A nanobody against Bowdeniella arsenate reductase

A charged glutamate sat in a surface loop of the arsenate reductase from Bowdeniella, just where the chain entered a strand of alternating valine and arginine. That loop and strand formed the core of the site addressed by a 119-residue nanobody. All structures and binding outcomes described here were computed, and none was measured.

The target sequence, possibly one domain of the protein: MSETTIYHNAACSKSRAAMAELAGREVRVINYLATPPSRDELLELLSMLVDEPSALVRRGDSFIAAGLTRADVESAEQVATVLAEHPELMERPVIVARGRAIIGRPTSRVREFLTEG

The starting nanobody: EVQLLESGGGLVQPGGSLRLSCAASGRTGGILAMAWFRQAPGKERELVSEIKKSGITEYADSVKGRFTISRDNSKNTLYLQMNSLKPEDTAVYYCNALIPRGRYSMLYWGQGTLVTVSS

Co-folded model of the target and the binder:
Amino acid sequence: MSETTIYHNAACSKSRAAMAELAGREVRVINYLATPPSRDELLELLSMLVDEPSALVRRGDSFIAAGLTRADVESAEQVATVLAEHPELMERPVIVARGRAIIGRPTSRVREFLTEG
Amino acid sequence: EVQLLESGGGLVQPGGSLRLSCAASGRTGGILAMAWFRQAPGKERELVSEIKKSGITEYADSVKGRFTISRDNSKNTLYLQMNSLKPEDTAVYYCNALIPRGRYSMLYWGQGTLVTVSS
């Protein structure tokens, strides 16, 4: 609610850069690969996301290998279903604060998001 | 809940050494990782070194071979041994800790300790 949450992958440089922008704040950290969000949790996240739902899905080699196409990830419902089954496809980092969520790319976006208001 | 208190900062000449400490108190069970970050004047905060619960360590390229991170679990204290200090190491050094809280972890930060390397 008033807490800041980050969906984080320590192997991702943009995700680590976002962590540095959160300096001085007590932050909830979700390792979404170790503790994958449920479909209902993903729907809640998508309802707060400033970006289009499809932006939350990484569409690289793993996406193709999963047999997915753009048509599979257009709506929030489709994205939640896909990411609940394939958490490795989730775009990161995702920063949640004040009932809103952003994808932290580029990293300057995180700084701007945290200083709004 | 959790408090991290850094100490050991100060003024030192180039080539000198300092040892930073970070004492963790409160609900600290199960710490997954602890790290040192630093922030130089006018710059963004950057990772210096991290030690995971497993004992695996990582270092920024700029400090490899000069800095050593360690942790004393019996004292719940993180250390950073800083040797061969250079003016570019001047910064406020911050400790953080990642502590499990069920389905998520909480990241806690200390208030920082100032290191000044100047002739």
């Amino acid at each position: 609610m008033s807490e800041t949450t980050i969906y984080h992958n320590a192997a991702c440089s943009k995700s680590r850069a976002a962590m540095a922008e959160l300096a001085g704040r007590e932050v909830r950290v979700i390792n979404y690969l170790a503790t994958p969000p449920s479909r209902d949790e993903l729907l809640e996240l998508l309802s707060m996301l400033v970006d289009e739902p499809s932006a939350l899905v990484r569409r690289g080699d793993s996406f193709i290998a999963a047999g997915l196409t753009r048509a599979d990830v257009e709506s929030a419902e489709q994205v939640a279903t896909v990411l609940a089954e394939h958490p490795e496809l989730m775009e990161r980092p995702v920063i949640v604060a004040r009932g809103r969520a952003i994808i932290g790319r580029p990293t300057s976006r995180v700084r701007e998001f945290l200083t709004e208001g | 809940e959790v408090q991290l208190l850094e100490s050991g900062g100060g003024l030192v000449q180039p080539g000198g050494s300092l040892r930073l400490s970070c004492a963790a108190s409160g609900r600290t069970g199960g710490i997954l990782a602890m790290a040192w970050f630093r922030q130089a004047p006018g710059k963004e905060r950057e990772l210096v070194s991290e030690i995971k619960k497993s004992g695996i360590t990582e270092y920024a390229d700029s400090v490899k071979g000069r800095f050593t991170i360690s942790r004393d679990n019996s004292k719940n204290t993180l250390y950073l041994q800083m040797n061969s200090l250079k003016p570019e190491d001047t910064a406020v050094y911050y400790c953080n800790a990642l502590i499990p809280r069920g389905r998520y972890s909480m990241l806690y930060w200390g208030q920082g300790t100032l290191v000044t390397v100047s002739s």

Residues are numbered sequentially along each chain, not by an antibody scheme. The nanobody's third hypervariable loop, CDR3, lay along the target strand, with the backbones of S105 and L107 hydrogen bonded to those of target V29 and V27. From the framework, W109 rested against target A23 and G24, and E44 formed a salt bridge with target R111. Every mutation was made in the nanobody, in CDR3 unless noted, and each mutant was built from and compared with the incumbent, the best design up to that point.

L98F/R103S/Y104G altered the leucine touching target V29, the arginine paired with target E41 and the tyrosine lying against target R28. Predicted binding was far weaker. No reliable placement emerged for the mutant. Losing both a positive charge and a broad aromatic surface was a plausible cause, although the mutations could not be judged separately.

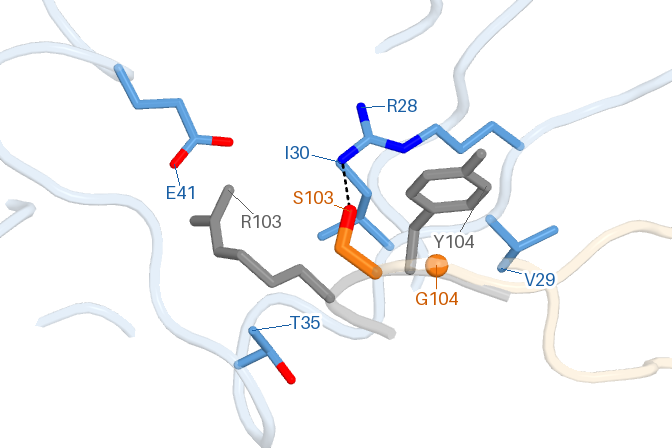
R103S and Y104G near target R28, V29, I30, T35 and E41, with old side chains gray, new ones orange and target residues blue. These views use one predicted model apiece and draw its polar contacts as dashes; some don't hold up in repeat predictions, and the text doesn't count them.

L107D put a carboxylate in place of the leucine that touched target M19 and bonded through its backbone to V27. The mutant scored far below the incumbent. Its position on the target was uncertain, perhaps because a charge beside methionine and valine would shed water without finding a partner.

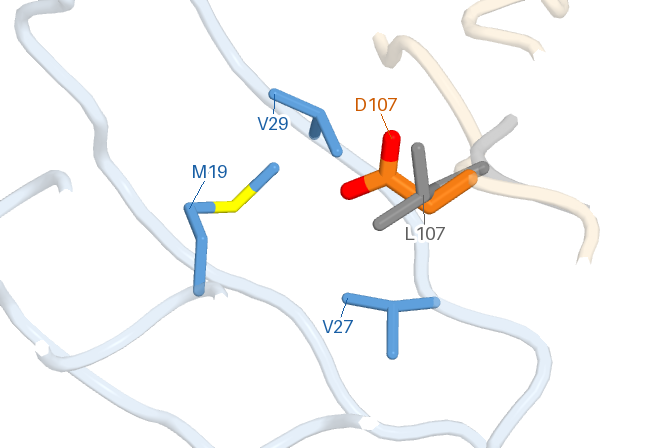
L107D, laid onto the incumbent's pose, with target M19, V27 and V29.

Y104R exchanged the ring lying against target R28 for an arginine. Predicted binding became much weaker, and the complex lost its definition. An aromatic face can lie comfortably along an arginine, whereas a second positive charge may have been repelled.

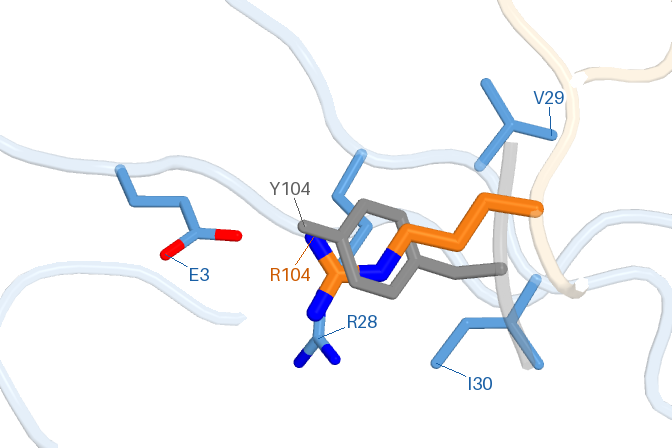
Y104R with target E3, R28, V29 and I30.

L98I/R103N/S105I changed the contact with target V29, the salt bridge to target E41 and the serine whose backbone bonded to V29. It scored well below the incumbent and had no dependable binding geometry. Asparagine could not supply the arginine's charge, but either isoleucine might also have contributed.

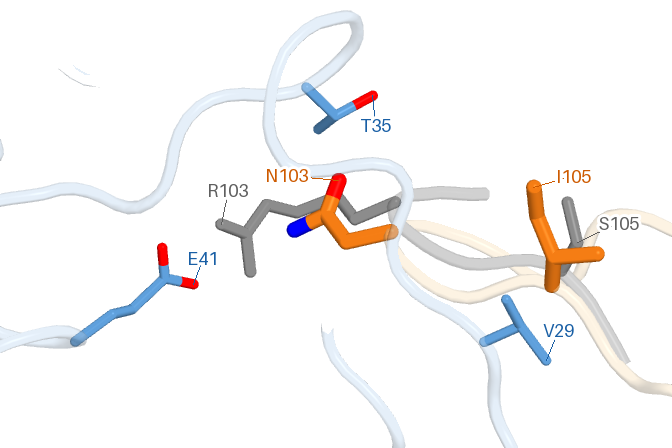
S105I and R103N with target V29, T35 and E41.

L107R placed a long cation where leucine had met target M19. Predicted binding was weaker, and the placement was again doubtful. The loss was smaller than with aspartate, possibly because a flexible arginine could carry its charge farther from the nonpolar patch.

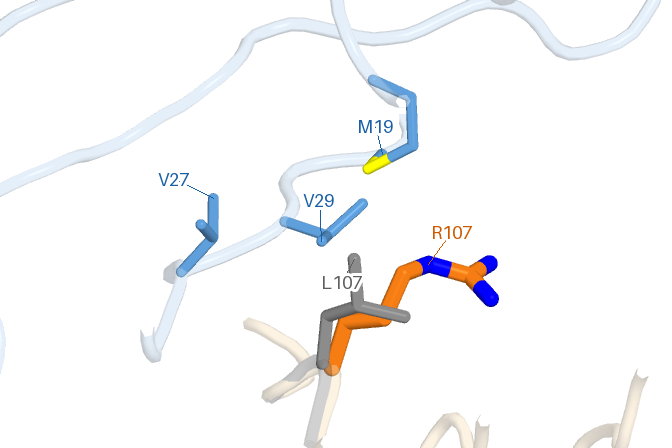
L107R with target M19, V27 and V29.

Y104F/L107A/Y108H removed the hydroxyl from the tyrosine beside target R28, shortened the leucine at target M19 and replaced the tyrosine resting on target E26. The mutant scored far below the incumbent. With no credible complex to inspect, the loss could not be traced to any one mutation.

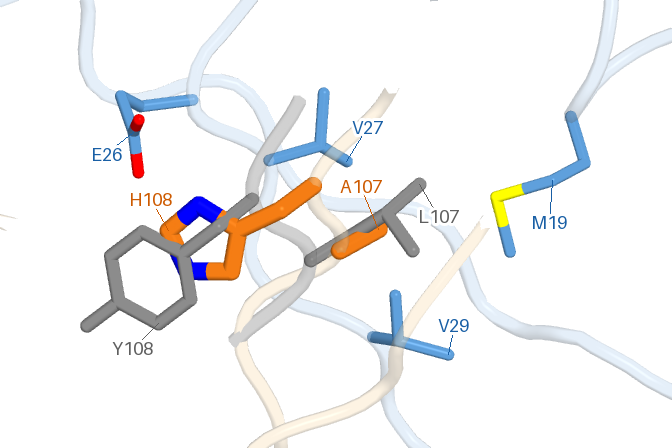
L107A and Y108H with target M19, E26, V27 and V29.

L98M/L107S/Y108S replaced the side chains touching target V29, M19 and E26, respectively. Predicted binding was stronger, and this mutant became the incumbent. M98 still touched V29, while S107 gave up M19 but kept the backbone bond to V27. S108 now hydrogen bonded to E26, and nanobody W109 gained a bond to the backbone of target R25, although the framework salt bridge to target R111 disappeared. The smaller side chains may have let this stretch settle against the target loop, but the credit belonged to the set as a whole.

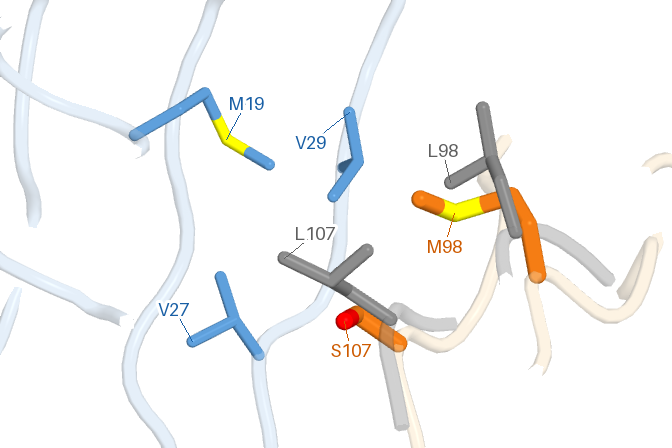
L107S and L98M with target M19, V27 and V29.

Y104R was then made in the new incumbent, where the tyrosine still lay against target R28. Once more predicted binding was far weaker, with no settled placement. The same result in both backgrounds suggested a local cause, such as the missing ring or the added charge.

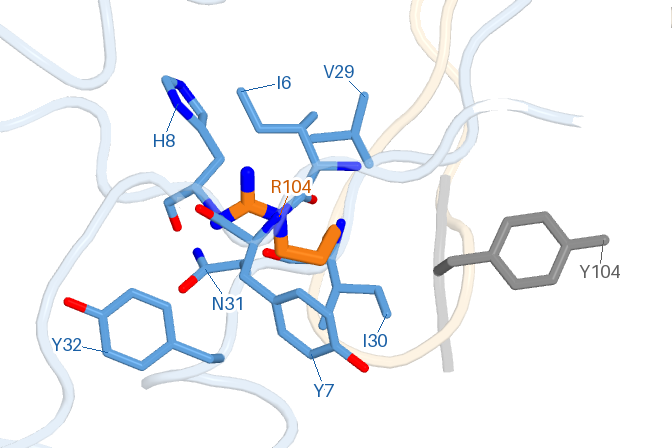
Y104R, laid onto the incumbent's pose, with target I6, Y7, H8, V29, I30, N31 and Y32.

I56S/M98L/S107L combined a change at a CDR2 isoleucine that had no lasting target contact with a return to leucine beside target V29 and V27. It scored far below the incumbent. L98 touched V29 and L107 regained target M19. The salt bridge to target R111 returned and nanobody F37 met target A20, but W109 lost its bond to target R25. The recovered contacts apparently did not make up for what was lost, though an indirect effect of I56S remained possible.

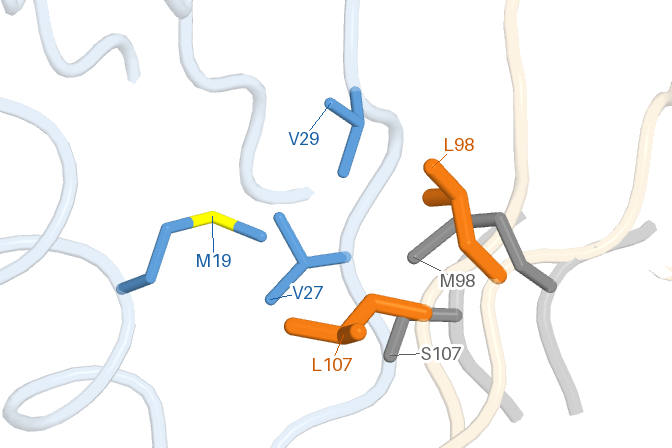
S107L and M98L with target M19, V27 and V29.

R103W/Y104R/M106F replaced the arginine that touched target T35 and paired with E41, the tyrosine at target R28, and the methionine lying across target E26 and R28. Predicted binding was much weaker, and no trustworthy complex formed. Y104R alone had caused a large loss, so little could be learned about the new aromatic residues.

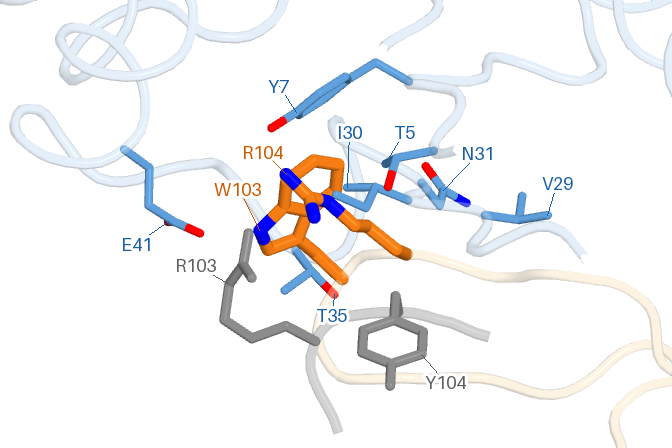
R103W and Y104R, laid onto the incumbent's pose, with target T5, Y7, V29, I30, N31, T35 and E41.

R103P/Y104G/S107L changed the residues meeting target E41, R28 and V27. This mutant also scored far below the incumbent, without a well-defined position. Besides removing the charge and the ring, adjacent proline and glycine could have reshaped the loop just ahead of its backbone pairing.

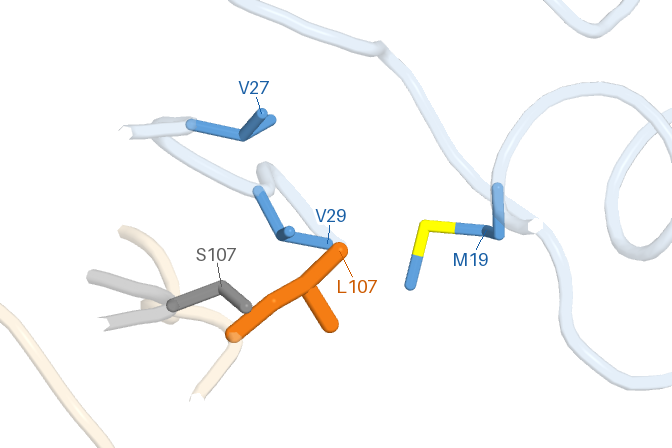
S107L with target M19, V27 and V29.

I56S/S107L/S108Y altered the noncontacting CDR2 isoleucine and the serines bonded to target V27 and E26. Predicted binding was far weaker. L107 kept the backbone bond and reached target M19, while Y108 leaned on E26 in place of hydrogen bonding to it. Again the salt bridge to target R111 returned and the W109 bond to target R25 vanished. Both mutants showing this exchange carried S107L, hinting that leucine shifted the nanobody's seating, but both also carried I56S.

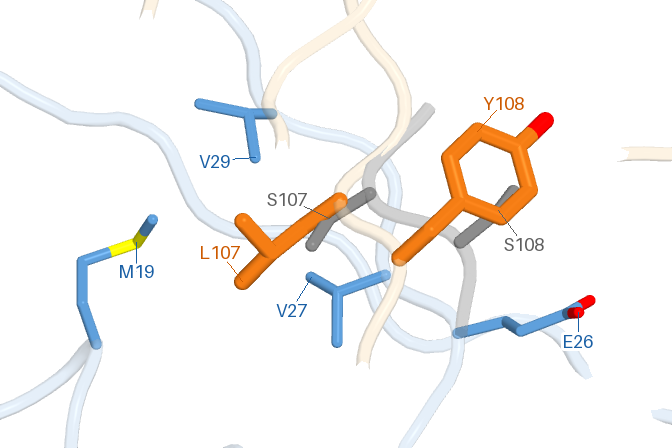
S107L and S108Y with target M19, E26, V27 and V29.

S107K lengthened the serine whose backbone bonded to target V27. The mutant scored below the incumbent. Lysine preserved that bond and added a contact with target V29, which probably did not repay the cost of bringing bulk and charge to a nonpolar surface.

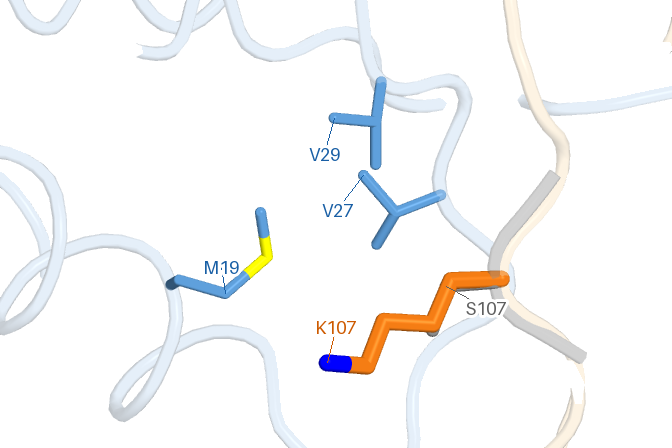
S107K with target M19, V27 and V29.

S108D substituted aspartate for the serine hydrogen bonded to target E26. Predicted binding was much weaker, and the placement became unreliable. A hydrogen bond donor had given way to a carboxylate, which the glutamate would be expected to repel.

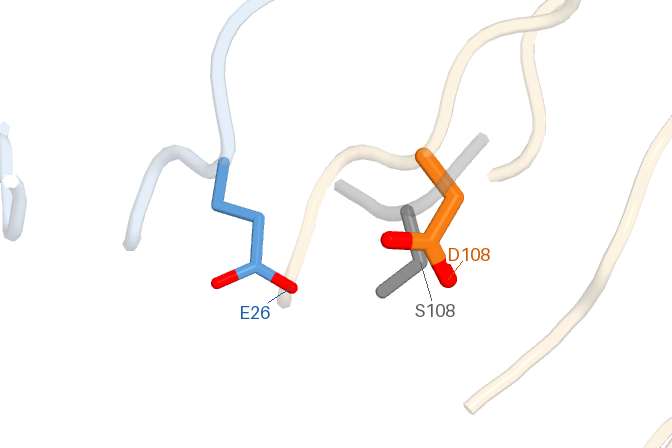
S108D with target E26.

M98W enlarged the methionine touching target V29. It scored far below the incumbent and yielded no convincing complex. A rigid indole was probably too large for a space that had accommodated methionine and leucine.

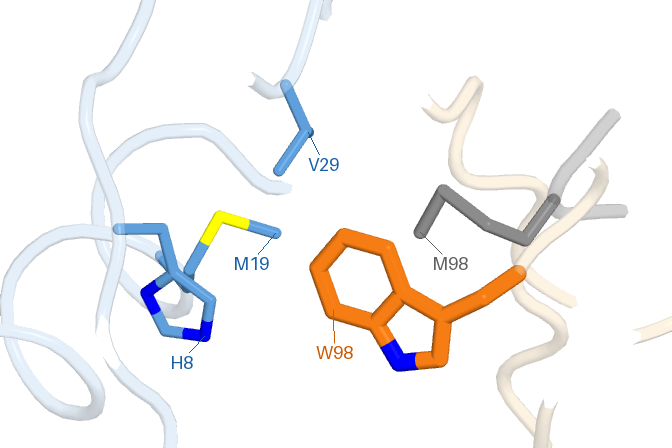
M98W with target H8, M19 and V29.

S107H introduced an imidazole at the serine paired with target V27. Predicted binding was far weaker, with the nanobody's position left unresolved. The ring may have crowded the paired backbones, being less able than lysine to bend away.

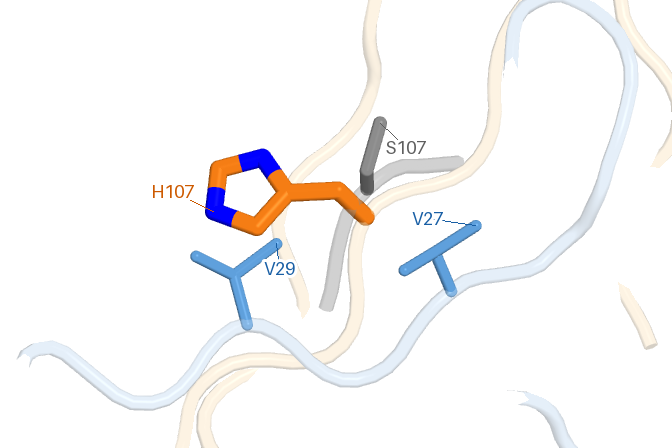
S107H with target V27 and V29.

S105N replaced the serine whose backbone bonded to target V29. The mutant scored above the incumbent and took its place. Asparagine kept the same backbone bond and made no new steady contact, so the contacts did not explain the gain.

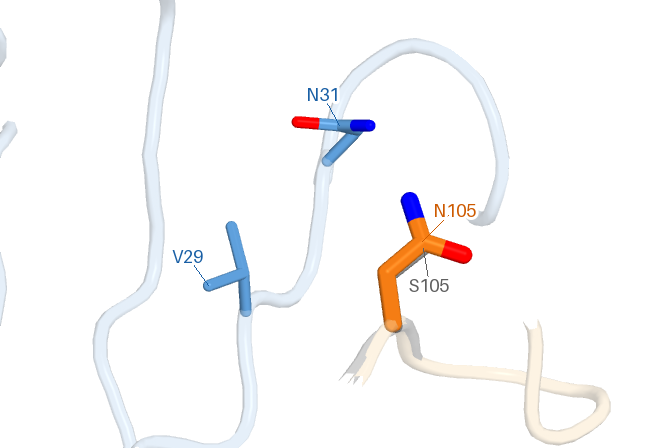
S105N with target V29 and N31.

Y104Q put a neutral amide in place of the tyrosine, which now lay against both R28 and I30 of the target. Predicted binding was much weaker, and no clear placement remained. Since glutamine carried no charge, repulsion could not account for every loss at this position, and the missing aromatic surface was the likelier common cause.

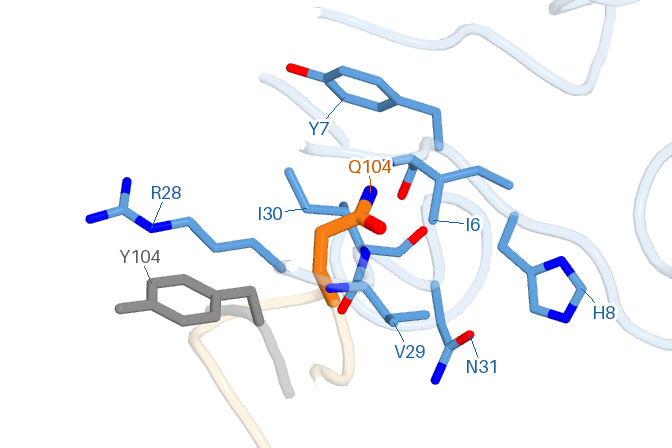
Y104Q, laid onto the incumbent's pose, with target I6, Y7, H8, R28, V29, I30 and N31.

S108A removed only the hydroxyl of the serine bonded to target E26. The mutant scored below the incumbent. Alanine made no lasting target contact, and nanobody M106 lost touch with target R28. Small size alone was evidently not enough, and the hydroxyl's bond may also have steadied the neighboring residues.

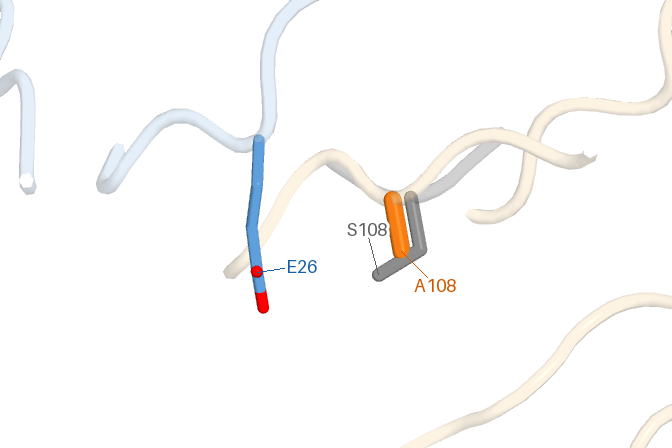
S108A with target E26.

The best design overall was therefore the S105N mutant, which carried L98M/S105N/L107S/Y108S relative to the start. Its predicted binding was far stronger than that of the starting nanobody, although its modelled interface was only moderately certain.

Its sequence: EVQLLESGGGLVQPGGSLRLSCAASGRTGGILAMAWFRQAPGKERELVSEIKKSGITEYADSVKGRFTISRDNSKNTLYLQMNSLKPEDTAVYYCNAMIPRGRYNMSSWGQGTLVTVSS

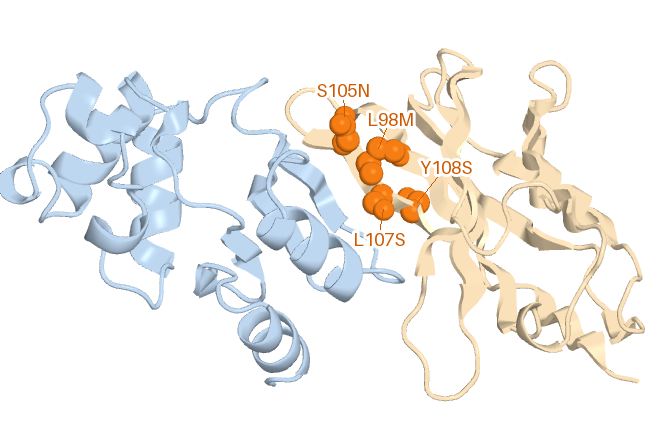
The whole final complex, with the target pale blue, the nanobody pale orange and side chains that differ from the start as orange spheres.

The predictions favored a binder that paired its backbone with target V27 and V29 through positions 107 and 105. Serine served best at 107, where aspartate, arginine, lysine and histidine each weakened predicted binding and mutants restoring leucine scored lower. Asparagine was preferred to serine at 105. Target E26 was best met by a small hydrogen bond donor at 108 and worst, among single changes there, by an acid. Position 104 favored tyrosine against target R28 and I30 over arginine or glutamine, and position 98 suited a flexible methionine against V29 but not tryptophan.

R103 met target T35, the backbone of P36 and the charge of E41. Every mutant lacking it scored far lower, though it was never changed alone. M106 across target E26 and R28, W109 along target A23 to R25, and the E44 salt bridge to target R111, present again in the final model, also contributed contacts but were not tested singly. Overall, the predictions favored keeping the arginine and tyrosine at one end of the paired strand and small hydroxyl side chains at the other, while avoiding charge or rigid bulk beside target M19, V27 and V29.